The target was the SnoaL-like protein from Allonocardiopsis opalescens.

Target sequence: MMSEFNEAAVHTAVRGWYAALDRHDDVGAVLPYVVDEGFEMHMPEGVFYGRTGFLEWYERVVNTFFDEEHTVERVDVSFLGEETAKVAVRVNWQARVWEPPEPVSSWLGFDARQTWTVVWQDDSVRVRRYVIEGLEAMPGSAPL

Starting nanobody, numbered sequentially along the chain: EVQLVESGGGLVQAGGSLRLSCVASGITVRLHMIAWYRQPPGNERDWVATIFYRSTSYADSVKGRFTVSRDNAKNTLYLQMNSLEPEDTATYYCWDAANEIWGQGTLVTVSS

Modelled complex:
Amino acid sequence: MMSEFNEAAVHTAVRGWYAALDRHDDVGAVLPYVVDEGFEMHMPEGVFYGRTGFLEWYERVVNTFFDEEHTVERVDVSFLGEETAKVAVRVNWQARVWEPPEPVSSWLGFDARQTWTVVWQDDSVRVRRYVIEGLEAMPGSAPL
Amino acid sequence: EVQLVESGGGLVQAGGSLRLSCVASGITVRLHMIAWYRQPPGNERDWVATIFYRSTSYADSVKGRFTVSRDNAKNTLYLQMNSLEPEDTATYYCWDAANEIWGQGTLVTVSS
Repeated sequence: MMSEFNEAAVHTAVRGWYAALDRHDDVGAVLPYVVDEGFEMHMPEGVFYGRTGFLEWYERVVNTFFDEEHTVERVDVSFLGEETAKVAVRVNWQARVWEPPEPVSSWLGFDARQTWTVVWQDDSVRVRRYVIEGLEAMPGSAPL
Repeated sequence: EVQLVESGGGLVQAGGSLRLSCVASGITVRLHMIAWYRQPPGNERDWVATIFYRSTSYADSVKGRFTVSRDNAKNTLYLQMNSLEPEDTATYYCWDAANEIWGQGTLVTVSS
């Protein structure tokens, strides 16, 4: 399949990333969305580096949150060169968490502002840097 | 009205252990994302560990040596620090993500 590094490819990767996260896909299906080396992820719970950091983050995500739903609301792409882009993402994130002995789970609902750095690698868009810039709680959300 | 108060810091020899406490008021630690950070002398704050519901995460530099936990009845977080090294010398802070509130810190000095 021929592919090009353009806005459409970035939009496809962004939406594919969140769809894979919502399904809790096997990590082998999620790894192709990130770079082989130099990955970093700046999350509310900490800063994760490299493939090892990504794998640890993903394991915690799939073991902590359930009923995840990401709704992408805006993707703004700014190309920095032939093979690099900065991506501003606005995404609504909803999920549930549960802590014994609570009788029911708690709902989390947040509007997230994110900045990604993506690169064109192996005919695909891959994330090099993933940063949560801010999270705004929806009314009724449990605290993060 | 949210307050976090750290304690348990002090002077310890390399290879030793300390347990830090972070007592919270105005929040329920069981239901909040709370982290430990540390600030070495003359440096910026570095993330150390986070607890949220059943999830714990650790910075690479402390993995296997430090353990974060909580006592929900006492509304307190703990940082168990084992196999301490001089590089662990820092002021340790707890941080509540939801309110973006820091404690005042507790100093840990690890001597050779």

Every structure and binding outcome here was predicted by a computer model rather than measured.

## Variant 1

We began with three binder mutations, Phe52Ile, Ala97Tyr and Ala98Tyr, and predicted affinity fell sharply. In CDR2, Phe52 had rested against the target's Thr64, Phe65 and Leu144, while both CDR3 alanines had grazed that leucine. The variant could not be placed reliably, so its contacts were unknown, and the starting design remained the incumbent.

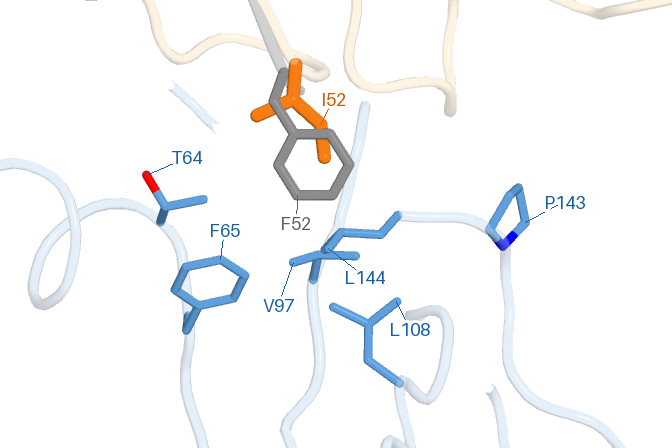
Phe52Ile is overlaid on the earlier pose near target Thr64, Phe65 and Leu144, with the old side chain gray, the new one orange and target residues blue. Here and below, any dashes link polar atoms that lie close in one sampled model; only those that persist from model to model count as bonds in the text.

## Variant 2

Arg54Ser and Ser55Arg swapped two CDR2 neighbors and came out far behind in the prediction. Arg54 had only brushed target Asn63, Trp98 and Glu99, and Ser55 target Arg60 and Thr64. Such light contacts did not explain the loss.

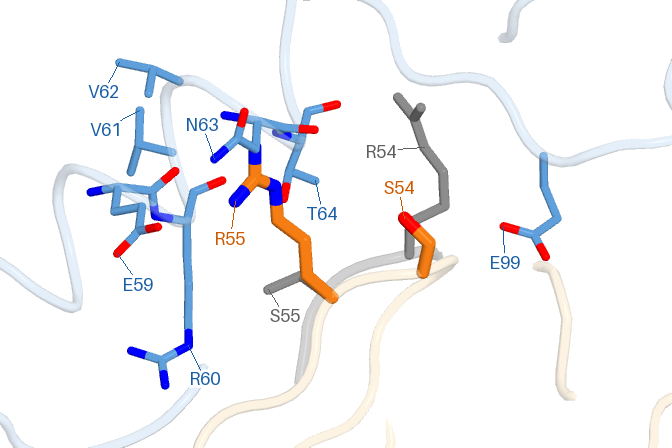
Arg54Ser and Ser55Arg are overlaid on the earlier pose near target Arg60, Asn63 and Glu99.

## Variant 3

With Tyr53Phe and Thr56Val, predicted affinity decreased greatly. Tyr53 had lain against target Val97, Trp98 and Glu99, and Thr56's backbone had hydrogen-bonded to target Arg60. Each mutation removed a hydroxyl, so perhaps polarity mattered here, though no dependable pose emerged to check.

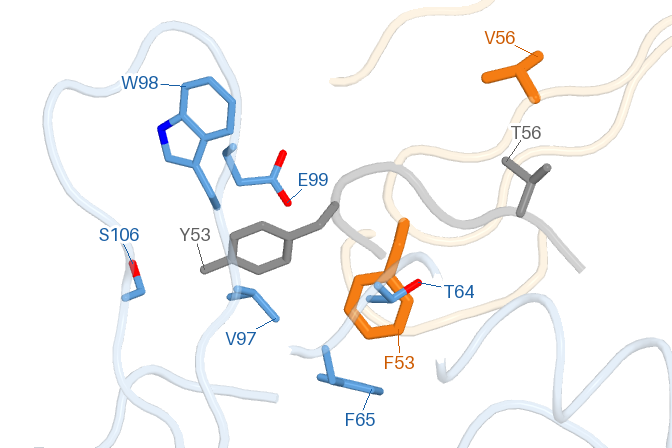
Tyr53Phe and Thr56Val appear with target Val97, Trp98 and Glu99.

## Variant 4

Next came Leu31Ile, Tyr53Leu and Trp95Val, one in each CDR, and predicted affinity fell steeply. Leu31 and Trp95 had merely skimmed target Pro143 and Pro44, respectively. We might suspect Tyr53's more extensive packing, but the mutations could not be separated.

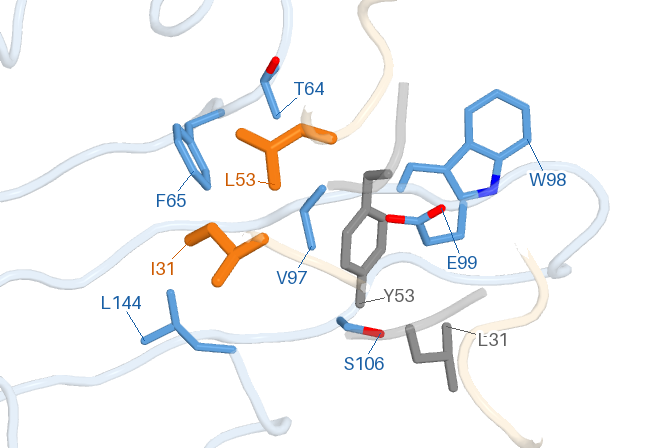
Tyr53Leu and Leu31Ile appear with target Val97, Trp98 and Leu144.

## Variant 5

His32Tyr with Thr56Asp came out far behind in the prediction. His32, in CDR1, had leaned on target Pro143, where tyrosine may have been too bulky. Aspartate offered a negative charge near target Arg60, but the pair yielded no trustworthy complex.

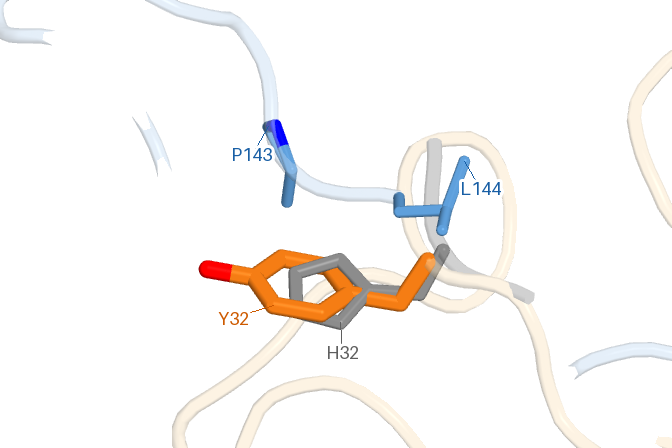
His32Tyr is overlaid on the earlier pose beside target Pro143 and Leu144.

## Variant 6

Met33Leu and Ser57Ala made predicted affinity fall. Met33 had nestled against target Pro44, Glu45 and Leu144, with a hydrogen bond between its backbone and Leu144's. Ser57 had touched target Phe48 and hydrogen-bonded to Arg60. The new contacts were uncertain, but branched leucine may have fitted less well than flexible methionine, and alanine lacked serine's hydroxyl.

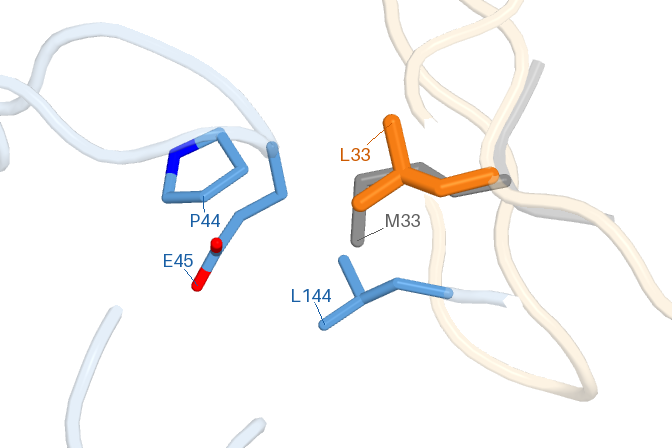
Met33Leu appears with target Pro44, Glu45 and Leu144.

## Variant 7

After Arg54His and Ser57Gln, predicted affinity decreased sharply. Arg54 had been peripheral, whereas Ser57 had sat directly against target Phe48 and Arg60. Glutamine could still form hydrogen bonds but was possibly too long for that space.

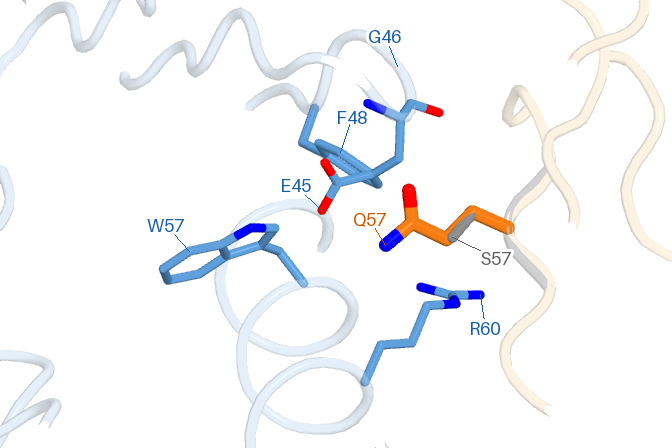
Ser57Gln is overlaid on the earlier pose near target Phe48 and Arg60.

## Variant 8

Arg30Trp and Tyr53Met brought a large fall in predicted affinity. Arg30 had pressed against target Glu99 and formed a salt bridge with Glu102. Neutral tryptophan could not supply that charge pairing, a plausible cost alongside losing Tyr53's polar ring.

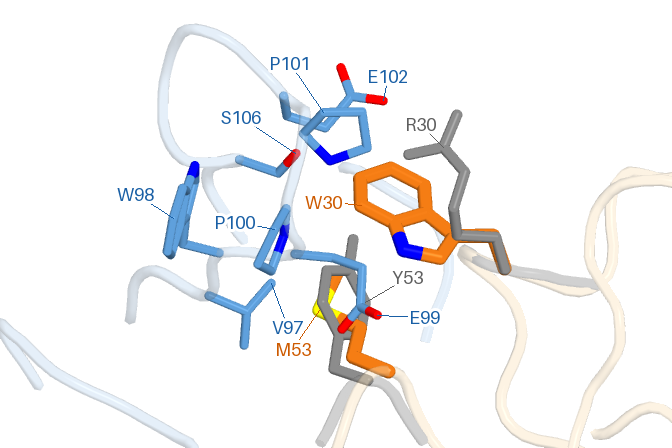
Arg30Trp and Tyr53Met are overlaid on the earlier pose near target Val97, Glu99 and Glu102.

## Variant 9

Leu31Asn, Arg54Ile and Ser55Glu came out far behind in the prediction. All three original residues had made only glancing contacts, which left the result unexplained. Conceivably, a more negative CDR2 was unwelcome near target Glu99.

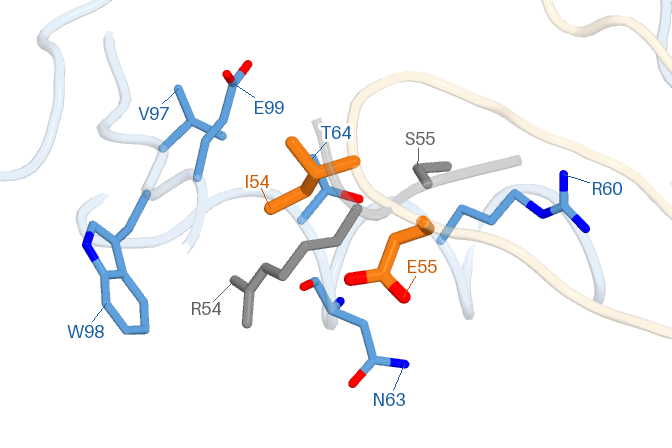
Arg54Ile and Ser55Glu appear with target Arg60, Thr64 and Glu99.

## Variant 10

With Tyr53His and Ser57Gly, predicted affinity fell heavily. No reliable pose emerged, but histidine offered a smaller ring to target Val97 and Trp98, and glycine had no side chain for target Arg60. Either could have hurt.

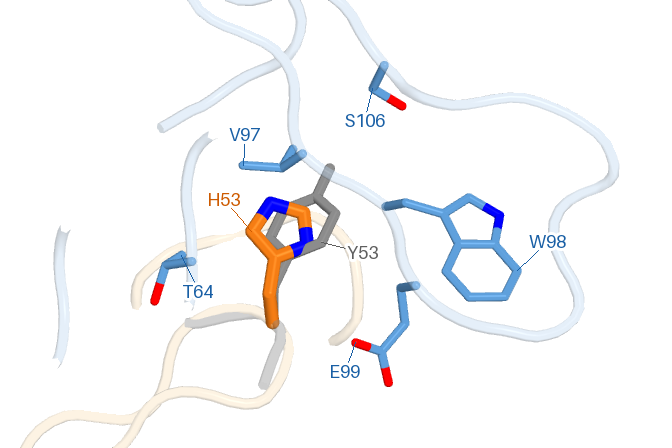
Tyr53His is overlaid on the earlier pose near target Val97, Trp98 and Glu99.

## Variant 11

Thr50Asp and Tyr58Ser greatly decreased predicted affinity. Thr50 had sat against target Glu45 and hydrogen-bonded to its backbone, while Tyr58 had lacked a lasting partner. Aspartate beside that glutamate may have been repelled.

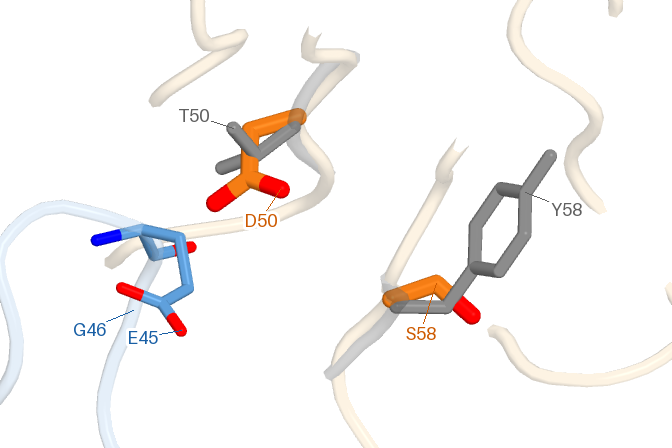
Thr50Asp and Tyr58Ser are overlaid on the earlier pose with target Glu45 and Gly46.

## Variant 12

Then came Thr50Val, Tyr53Phe and Thr56Ile, and predicted affinity fell steeply. Three CDR2 hydroxyls vanished together. Valine kept threonine's shape at position 50, but its side chain could not hydrogen-bond to target Glu45, which was possibly part of the cost.

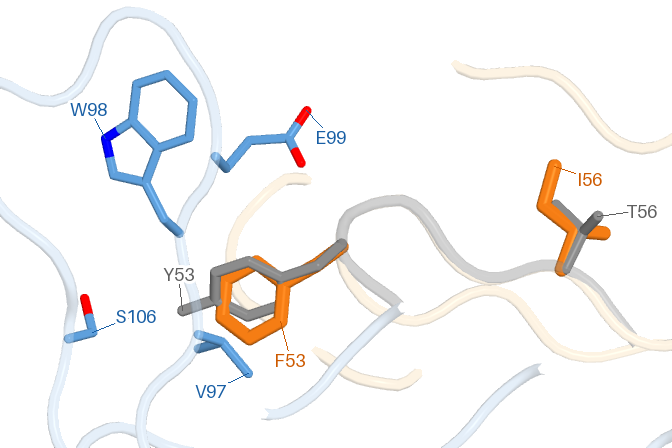
Tyr53Phe and Thr56Ile are overlaid on the earlier pose near target Val97, Trp98 and Glu99.

## Variant 13

Phe52Leu, Tyr58Arg and Ala98Glu came out far behind the incumbent, still the starting design, in the prediction. As in variant 1, position 52 lost its ring and position 98 grew. Perhaps target Thr64, Phe65 and Leu144 suited a flat aromatic partner, or room was short beside target Pro143.

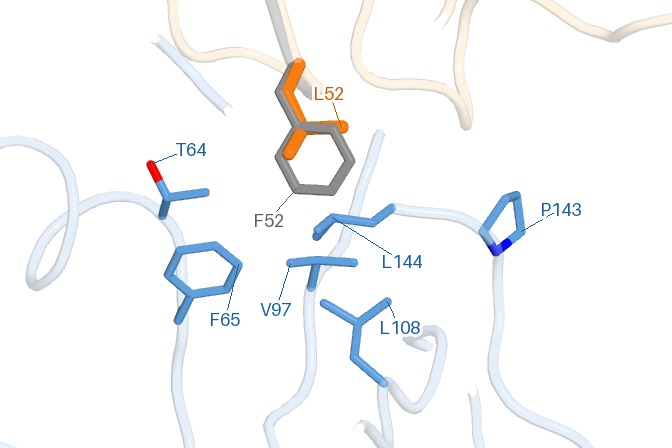
Phe52Leu is overlaid on the earlier pose near target Thr64, Phe65 and Leu144.

## Variant 14

With Tyr53Arg and Ala98Ser, predicted affinity rose sharply, and this variant became the incumbent. Arg53 kept the packing against target Val97 and Glu99, gave up Trp98 and gained a salt bridge to Glu102. Its long, positively tipped side chain apparently suited this acidic loop.

Meanwhile, Ser98 hydrogen-bonded to the backbone of target Leu144, a residue alanine had only grazed, and the binder's framework Arg70 lost its salt bridge to target Glu99. Neither mutation could take sole credit.

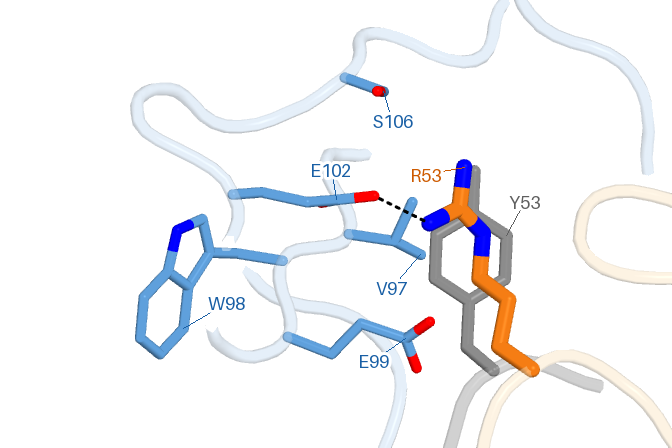
Tyr53Arg appears with target Val97, Glu99 and Glu102.

## Variant 15

On that new background, Thr50Arg, Thr56Met and Ser98Asp made predicted affinity fall sharply. The binder shifted pose, and these positions lost their hydrogen bonds to target Glu45, Arg60 and Leu144. Arg50 now met target Trp98, Met56 had no consistent partner, and Asp98 lay against target Phe66 and Asp67, a probably unfavorable meeting of like charges. The incumbent stayed.

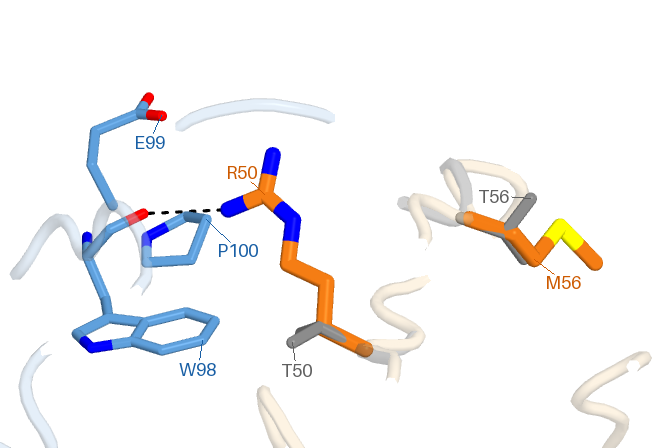
Thr50Arg and Thr56Met appear near target Trp98, Glu99 and Pro100, with the old binder overlaid on the new pose.

## Variant 16

Thr28Asp and Thr56Asn came out ahead in the prediction, and both were carried forward. Position 28, in CDR1, had no persistent target contact before or after, and Asn56 kept the hydrogen bond from its backbone to target Arg60. So the contacts did not account for the gain.

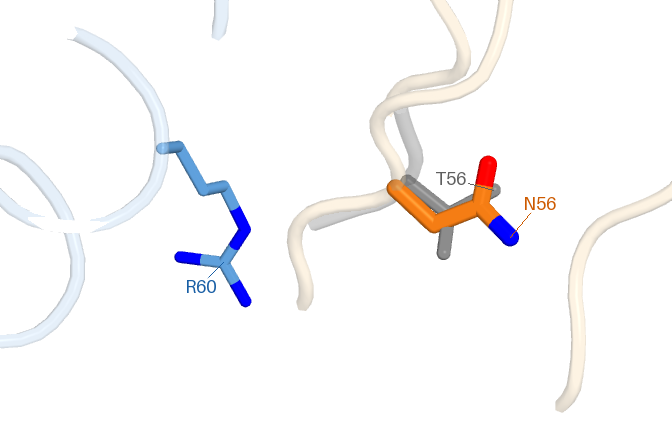
Thr56Asn appears beside target Arg60.

## Variant 17

With Phe52Tyr, Ala97Phe and Ser98Ala, predicted affinity increased, giving us a new incumbent. Tyr52 preserved the aromatic packing against target Thr64, Phe65 and Leu144. Where Ala97 had scarcely reached target Leu144, phenylalanine spread across Pro44, Leu135 and Leu144.

Returning to Ala98 gave up serine's hydrogen bond, and Arg53 lost a salt bridge to target Glu99. Covering more hydrophobic surface may have outweighed those losses, although Phe97 was never tested alone.

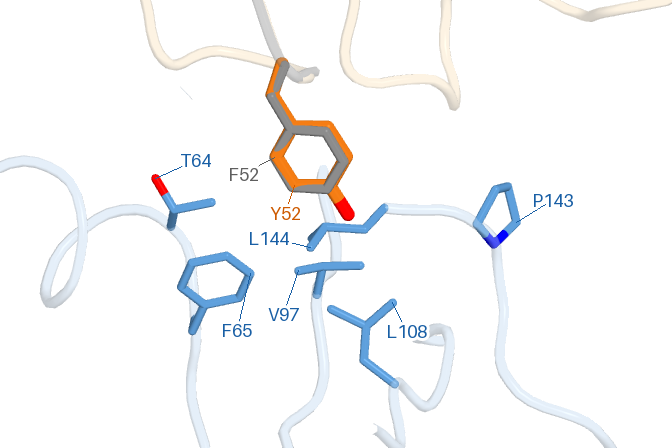
Phe52Tyr appears with target Thr64, Phe65 and Leu144.

## The design and its lessons

Variant 17 was the overall best, far ahead of the start in the prediction. It carried Thr28Asp, Phe52Tyr, Tyr53Arg, Thr56Asn and Ala97Phe, and its interface was modelled with confidence.

Final sequence: EVQLVESGGGLVQAGGSLRLSCVASGIDVRLHMIAWYRQPPGNERDWVATIYRRSNSYADSVKGRFTVSRDNAKNTLYLQMNSLEPEDTATYYCWDFANEIWGQGTLVTVSS

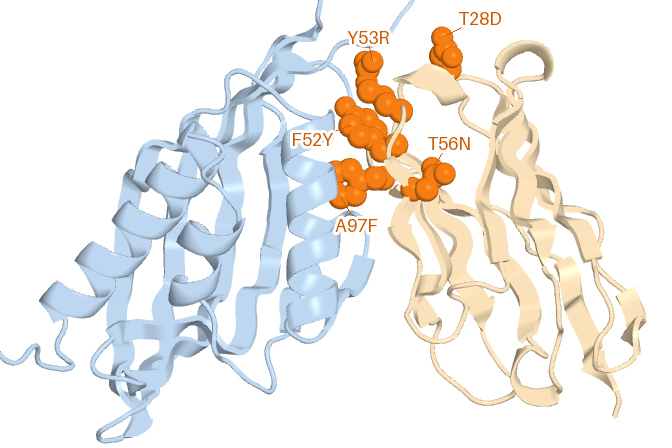
The whole final complex shows the target in pale blue, the binder in pale orange and side chains that differ from the start as orange spheres.

So what did this target want? The predictions favored arginines at binder positions 30 and 53, facing target Glu102. Around target Leu144, they favored an aromatic ring at 52, methionine at 33, phenylalanine at 97 and a small alanine or serine at 98.

They also favored compact, neutral polar residues in CDR2: Thr50 against target Glu45, and Asn56 and Ser57 at target Arg60. The framework contributed two residues that were never mutated, Trp47 along target Glu45 to Phe48, and Lys63 paired with target Glu56.

As for what to avoid, predicted affinity fell with aliphatic residues at 52, hydrophobic or acidic ones at 56, bulky or acidic ones at 98, and every replacement tried at 50 or 57. Because mutations always arrived in groups, each of these preferences remained an inference.